# Supplementary Note: A Nanobody on the Helical Face of a Rap1a Immunity Protein Domain

## The helical face and its partners

An arginine stands out on the helical face where this nanobody sits. It has an acidic residue, a phenylalanine and a methionine for neighbors, so a binder here must satisfy charge and cover greasy surface within a small area. The target is a bacterial Rap1a immunity protein domain-containing protein. Structures and binding outcomes alike come from a structure prediction model; nothing here has been measured in an assay.

Target sequence: MKQWIVRLVTAGSLLLPVTAMPLTQEDFLVKTTRDLLNLCSAAADDPMQKEATQMCHGYLIGAVHYHEAAVSLGRKRLVCFPNPAPSRNEAVAEYVQWAKARPQHMNELPVETEFRFLMEKWPCK

Starting nanobody sequence: DVQLQESGGGLVQAGGSLRLSCAASGSLDDMLVVGWWRQAPGKEREFVARIFVGFLIRLADSVKGRFTISIDSAENTLALQMNRLKPEDTAVYYCFAEDKGHYWGQGTQVTVSS

Here is the predicted structure of the unmutated complex.
């Protein structure tokens, strides 16, 4: 049960616009695309920013490595990366912007939205 | 341009089982997503189960442990095995497929009597 986790929601009605939500322990469970995007988009001054960024990159890299391993064992290739390989930092940033523009996918597993993005950007034709 | 046709719905007592099937005019193994959604009277259509890229399965929390989704590649059909049915499972069940477009079947009624 996750009833003990407290989230802060800030709304500015008279003075300031609504500010970004701080990172929570639940974000680090990485259950949904929303969780991963919160990690990837952590504010530079968030005390967990370094951990969030490392988890974000580690998750995305791990999923690609698993795909490559599965292909080497005979599974269908889903993504055809260019040679030379794309910049990781640029690809991650592009994934984040792509996923933020698609709220209908926020409850999907992050590996699903990662591969929706990768298959759209680098299709195997 | 993919045509989907559901079958296997009907009336069943609570605790019973039904197997839904969905025939497709295009290859289900080549779809980005195939799955089942349902709509109860007066409610919005809700997610039930899906297969992403032919193998990654997700089930709604309300059906985990009771429902199983699978593709029969030889017959090109998508199946939903529904066990331990509850009155709350009463709905029209829709077969769904996604590639560049979204495709829906016409729906099949499942009614679970208490």
């Amino acid at each position: 049960m996750k009833q003990w986790i407290v989230r802060l929601v800030t709304a500015g009605s008279l003075l300031l616009p609504v500010t970004a939500m701080p990172l929570t322990q639940e974000d680090f469970l990485v259950k949904t695309t929303r969780d991963l995007l919160n990690l990837c988009s952590a504010a530079a001054d968030d005390p967990m920013q370094k951990e969030a960024t490392q988890m974000c990159h580690g998750y995305l890299i791990g999923a690609v490595h698993y795909h490559e391993a599965a292909v080497s064992l005979g599974r269908k290739r889903l993504v055809c990366f260019p040679n030379p390989a794309p910049s990781r930092n640029e690809a991650v940033a592009e994934y984040v912007q792509w996923a933020k523009a698609r709220p209908q996918h926020m409850n999907e597993l992050p590996v699903e939205t990662e591969f929706r993005f990768l298959m759209e950007k680098w299709p195997c034709k | 341009d993919v045509q989907l046709q559901e079958s296997g719905g009907g009336l069943v007592q609570a605790g019973g089982s039904l197997r839904l099937s969905c025939a497709a005019s295009g290859s289900l193994d080549d779809m980005l997503v195939v799955g089942w959604w349902r709509q109860a009277p007066g409610k919005e259509r809700e997610f039930v189960a899906r297969i992403f890229v032919g193998f990654l399965i997700r089930l709604a929390d309300s059906v985990k442990g009771r429902f199983t989704i699978s593709i029969d590649s030889a017959e090109n059909t998508l199946a939903l095995q529904m066990n331990r049915l509850k009155p709350e499972d009463t709905a029209v069940y829709y077969c769904f497929a996604e590639d560049k477009g979204h495709y829906w079947g016409q729906g099949t009624q499942v009614t679970v009597s208490s």

Both chains are numbered sequentially, so nanobody positions do not follow an antibody scheme.

The arginine is target R116, and its neighbors are target E112, F115 and M119. In the starting model, binder E98 in the third loop forms a salt bridge with R116, and binder R50 in the second loop forms one with E112. Binder F52 covers E112, F115 and R116, while binder L32 in the first loop lies against R116 and M119. Binder V53 touches target L78 and M119. At the edges, binder D30 pairs with target K76, and binder R58 reaches L109 and the backbone of N107.

Each trial edits the template, meaning the best design so far. An edit is carried forward only if it is predicted to improve on that template.

## The second loop's tip and the third-loop glutamate

Trial 1 is L56E, in the binder's second loop. The edit is expected to hurt binding, and the template stays. Binder L56 makes only light contact with target V111 and E112, and the glutamate variant has no reliably placed contacts. A likely reason is charge: a second acid near E112 would be repelled.

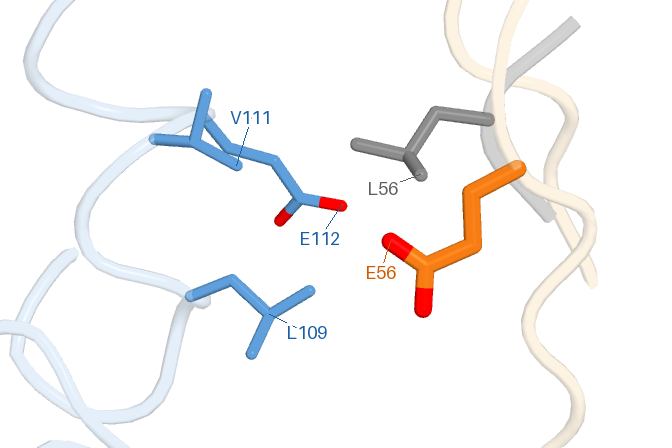
Close-up of the edit L56E near target L109, V111 and E112, with the old side chain gray, the new one orange and the target's residues blue. The close-ups each come from a single predicted structure, whose polar contacts are dashed; the description keeps to bonds found in a majority of the models.

Trial 2 is F55Y, in the same loop. Predicted binding is about unchanged, so the template is kept. Binder F55 grazes target R75, and the model does not settle where the tyrosine goes. The edit keeps the aromatic ring and adds a hydroxyl, which seems to matter little at this edge.

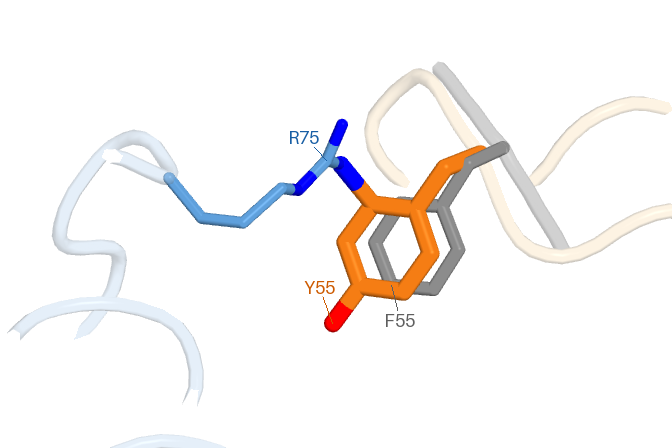
Close-up of the edit F55Y beside target R75.

Trial 3 is E98D, in the third loop. It is a poorer predicted binder than the template, which remains in place. Binder E98 holds a salt bridge with target R116; with aspartate, no dependable contact is modelled. The charge is the same but the side chain is shorter, so it may not reach R116 as well.

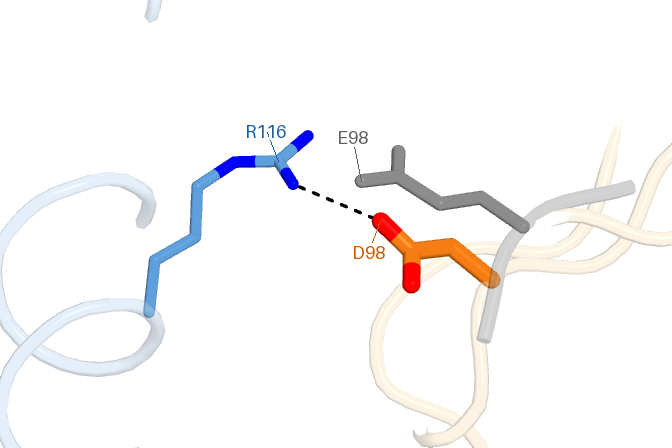
Close-up of the edit E98D beside target R116.

## The first and second loops around M119, V111 and K76

Trial 4 is L32F, in the first loop. The model predicts a loss, and the template does not change. Binder L32 rests against target R116 and M119, but the phenylalanine has no trustworthy placement there. Both residues are hydrophobic, so the larger, flat ring may simply fit this space less well.

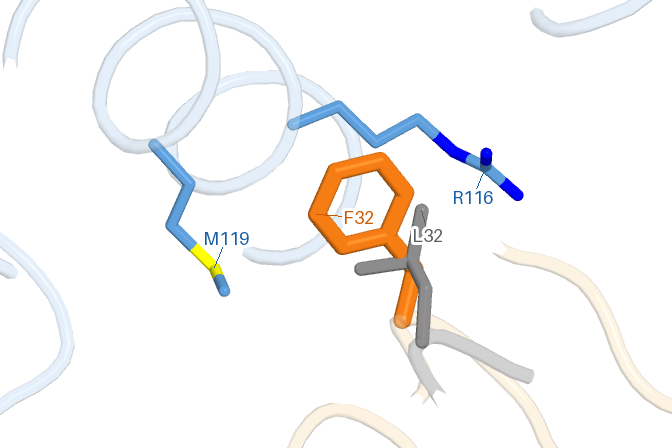
Close-up of the edit L32F near target R116 and M119.

Trial 5 is L56V. It is expected to be a weaker binder, and the leucine stays in the template. The leucine's light touch on target V111 and E112 is replaced by an uncertain arrangement. Valine is also greasy but smaller, and may fill less of the space beside V111.

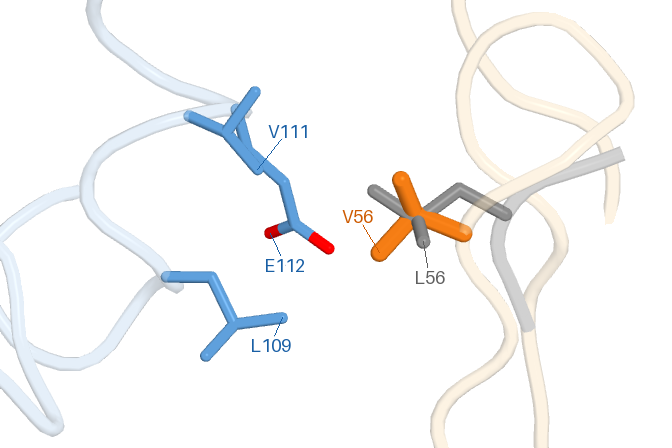
Close-up of the edit L56V near target L109, V111 and E112.

Trial 6 is D30W, in the first loop. The edit is predicted to bind more weakly than the template, which is retained. Binder D30 forms a salt bridge with target K76. Tryptophan has no charge to offer that lysine and is much bulkier; either difference could contribute, and the variant's own contacts are unclear.

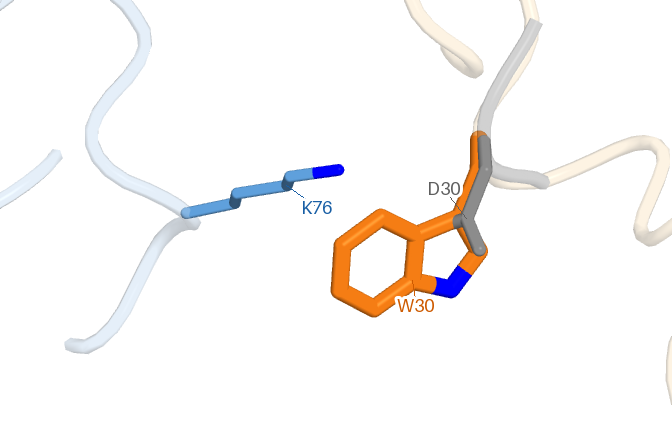
Close-up of the edit D30W near target K76, with the variant laid onto the earlier design's pose.

## R116 and the greasy surface beside it

Trial 7 is E98F. A predicted loss follows, and E98 stays in the template. The glutamate's salt bridge with target R116 has no confident replacement. Phenylalanine cannot neutralize the arginine's charge, which probably accounts for at least part of the drop.

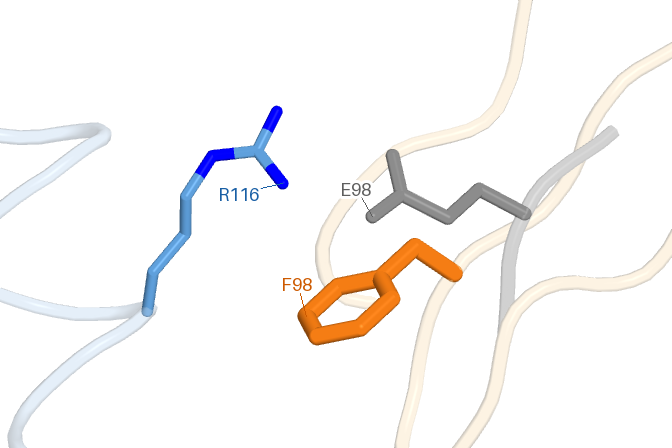
Close-up of the edit E98F beside target R116.

Trial 8 is L56F. This edit, too, is expected to hurt, so the template is unchanged. Where binder L56 lightly meets target V111 and E112, the phenylalanine cannot be placed with confidence. It is hydrophobic like leucine but larger, which suggests that room is limited here.

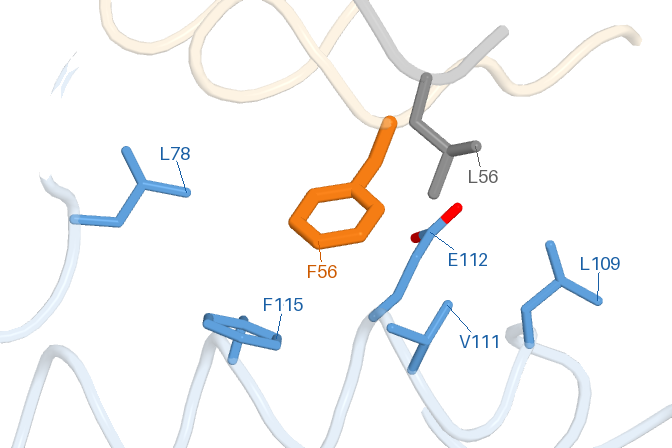
Close-up of the edit L56F near target L78, L109, V111, E112 and F115.

Trial 9 is F52K, in the second loop. It makes a poorer predicted binder, and the template keeps its phenylalanine. Binder F52 covers target E112, F115 and R116, and no steady contact is modelled for the lysine. Lysine gives up the aromatic surface facing F115 and brings a positive charge near R116, a plausible source of the loss.

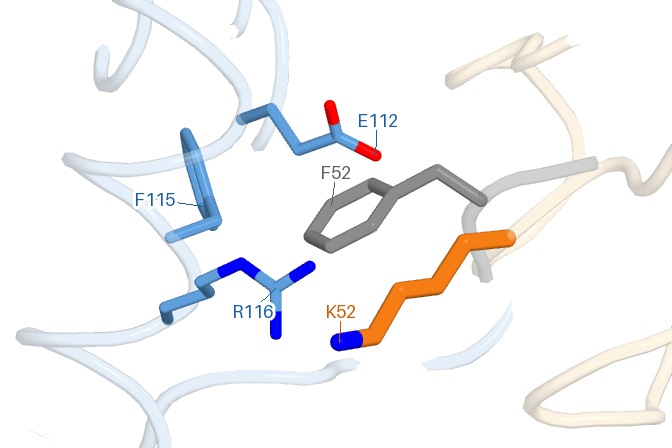
Close-up of the edit F52K near target E112, F115 and R116.

Trial 10 is L32D. Computed binding is weaker than the template's, and the edit is dropped. Binder L32 gives target R116 and M119 a greasy surface. Aspartate might attract the arginine, but it offers nothing hydrophobic to M119, and the model finds no settled position for it.

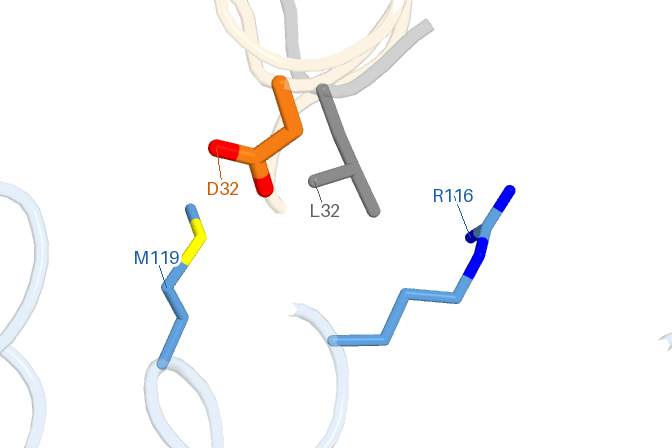
Close-up of the edit L32D near target R116 and M119.

## E112 and the L78–M119 patch

Trial 11 is R50I, in the second loop. The edit is predicted to weaken binding, leaving the template as it was. Binder R50 forms a salt bridge with target E112. Isoleucine is uncharged and would leave that acid without its partner, the likeliest reason for the loss, though the variant's pose is uncertain.

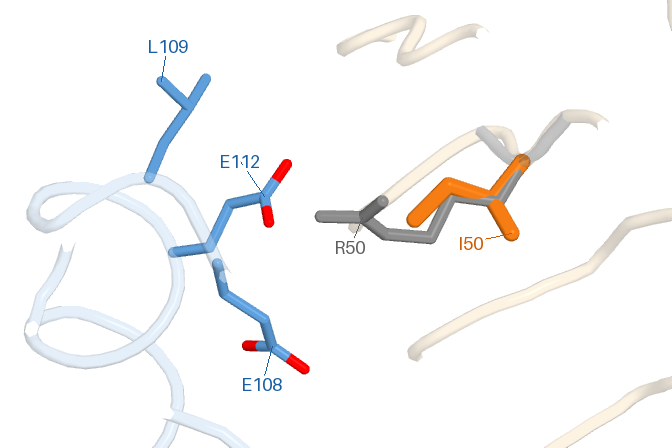
Close-up of the edit R50I near target E108, L109 and E112, with the variant laid onto the earlier design's pose.

Trial 12 is V53L. The model expects a weaker binder, and valine remains in the template. Binder V53 sits against target L78 and M119, while the leucine's contacts are unresolved. Greasy character is preserved, so the extra bulk may be what the site tolerates poorly.

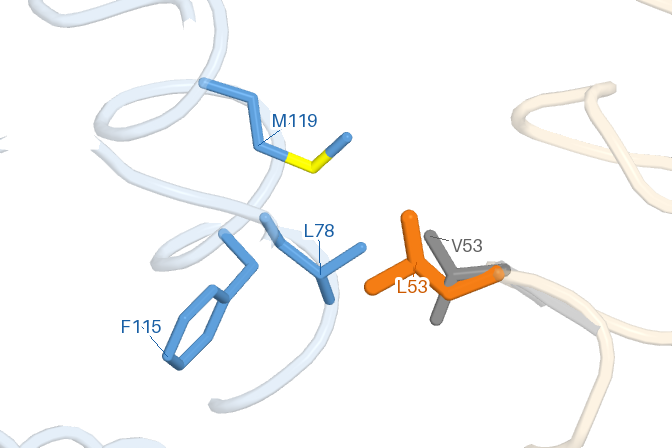
Close-up of the edit V53L near target L78, F115 and M119, with the variant laid onto the earlier design's pose.

Trial 13 is V53A. Predicted binding hardly moves, and the template is kept. The alanine retains a faint contact with target L78 and loses the one with M119. A smaller hydrophobic residue thus appears tolerable here, even with less surface covered.

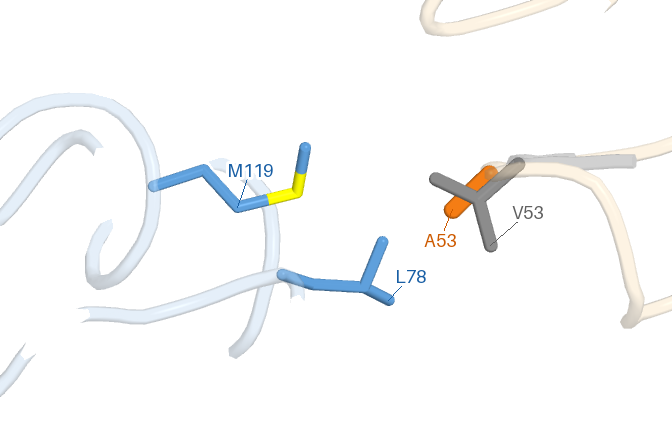
Close-up of the edit V53A near target L78 and M119.

Trial 14 is F52Y. It is predicted to bind less tightly, so F52 stays in the template. The phenylalanine's contacts with target E112, F115 and R116 give way to an unsettled model. Tyrosine keeps the ring, so its added polar hydroxyl may be what suits this spot poorly.

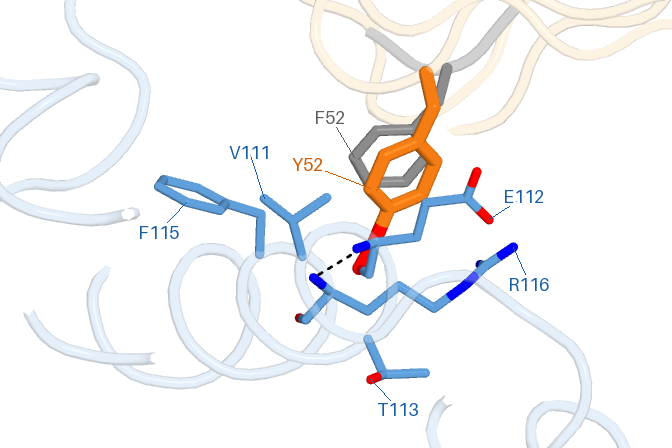
Close-up of the edit F52Y near target V111, E112, T113, F115 and R116.

## Around E112, L109 and V111

Trial 15 is R50K. A large predicted gain makes this design the new template. Binder R50 paired with target E112; K50 forms salt bridges with both E112 and E108. The positive charge is preserved, and engaging a second acid probably helps.

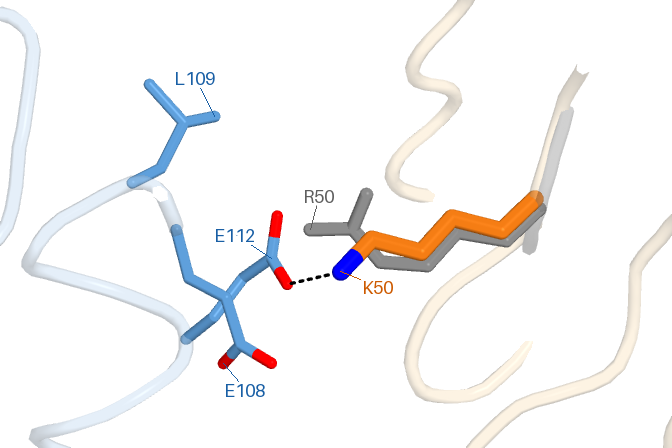
Close-up of the edit R50K near target E108, L109 and E112.

Trial 16 is K100T, in the third loop. The edit is expected to hurt binding badly, and the template with K50 is retained. Binder K100 has no steady contact with the target, and the variant's pose is unreliable. The contacts therefore do not explain the size of this loss.

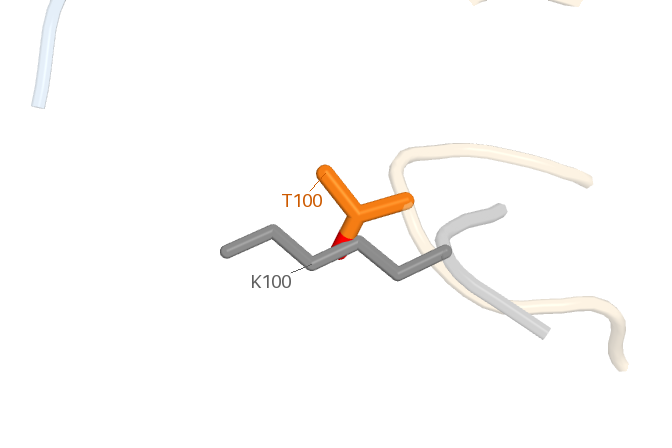
Close-up of the edit K100T, with no target residue close enough to be drawn.

Trial 17 is R58H, in the second loop. It is a better predicted binder and becomes the template. In the K50 design, binder R58 touches target L109 and forms a salt bridge with E112; H58 keeps only the L109 contact. Elsewhere, binder L56 now sits firmly against target V111, while the salt bridge between binder D30 and target K76 disappears. The added hydrophobic contact may outweigh the lost charge pairs, but the model does not separate these effects.

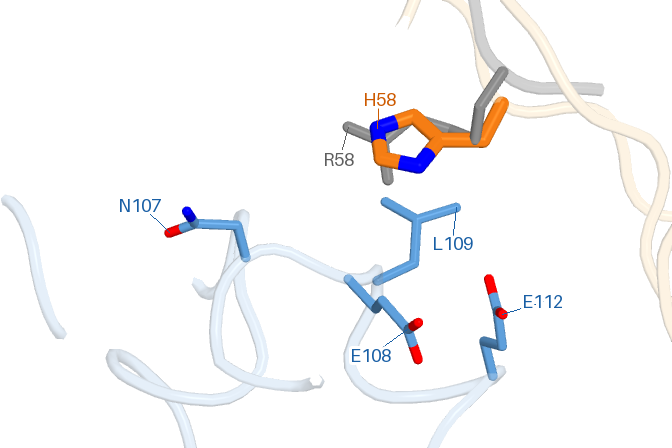
Close-up of the edit R58H near target N107, E108, L109 and E112.

Trial 18 is L56I. Tighter binding is predicted, and I56 enters the template. Leucine and isoleucine both lie against target V111, so the listed contacts do not account for the gain. The two are equally greasy and similar in size; a subtler difference in shape may be involved.

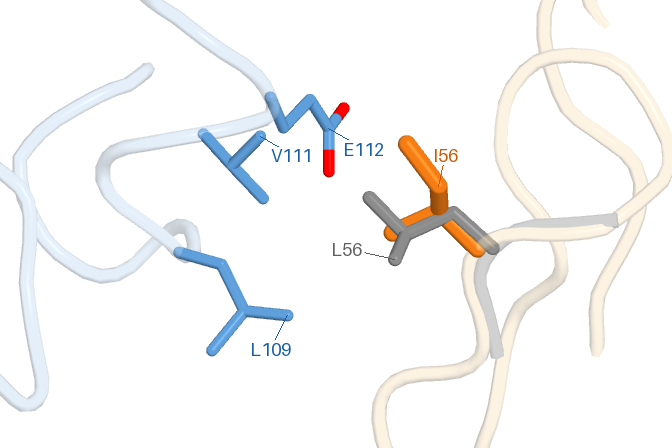
Close-up of the edit L56I near target L109, V111 and E112.

Trial 19 is V33E, in the first loop. A large predicted loss results, and the template keeps V33. The valine only brushes target E112 and R116, and the glutamate has no dependable pose. Its negative charge near E112 is a likely problem, despite the arginine close by.

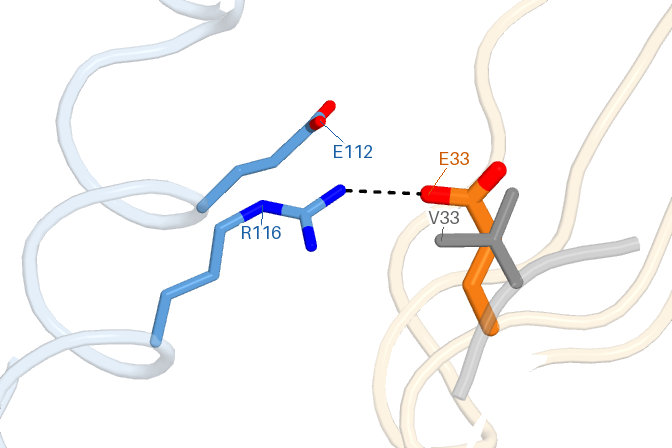
Close-up of the edit V33E near target E112 and R116.

## The assembled interface

The overall best design is the one from trial 18, carrying R50K, R58H and L56I. It is predicted to bind far more tightly than the starting nanobody, with moderate confidence in its modelled interface.

Final nanobody sequence: DVQLQESGGGLVQAGGSLRLSCAASGSLDDMLVVGWWRQAPGKEREFVAKIFVGFIIHLADSVKGRFTISIDSAENTLALQMNRLKPEDTAVYYCFAEDKGHYWGQGTQVTVSS

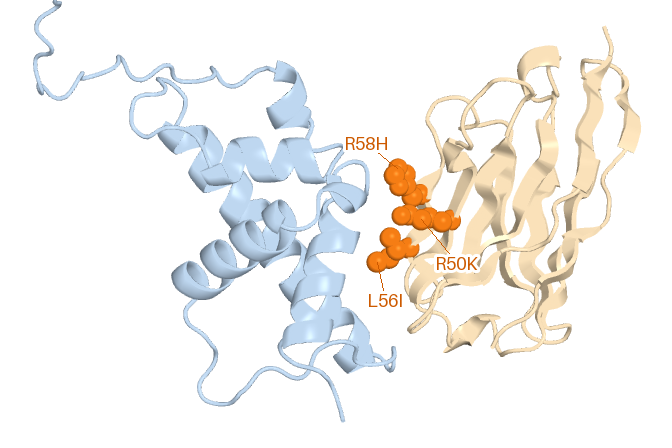
The whole final complex, with the target pale blue, the binder pale orange and the side chains that differ from the start shown as orange spheres.

## What this target wants from a binder

The predictions favor a binder that matches charge at the helix and covers the surface between with compact greasy side chains. Position 50 should be positive: lysine, modelled against target E108 and E112, is preferred to arginine, and isoleucine is disfavored. Position 98 favors glutamate opposite target R116; aspartate and phenylalanine are both predicted to be worse.

Position 52 favors phenylalanine over tyrosine or lysine, and position 32 favors leucine over phenylalanine or aspartate. Position 56 suits a mid-sized hydrophobic residue near target V111. Isoleucine is the best choice predicted, although valine, phenylalanine and glutamate were tried only in the earlier template. At position 53, valine and alanine look similar, while leucine is disfavored.

Histidine at position 58 is favored in the K50 background, for reasons that remain mixed. Position 55 tolerates tyrosine in place of phenylalanine. D30 is less clear: tryptophan is predicted to hurt, yet the aspartate's salt bridge is absent from the final model. K100 is best left alone, even without a contact to explain why.

The main things to avoid are new acids near target E112, loss of the charges facing E112 and R116, and extra bulk at positions 32, 53 and 56.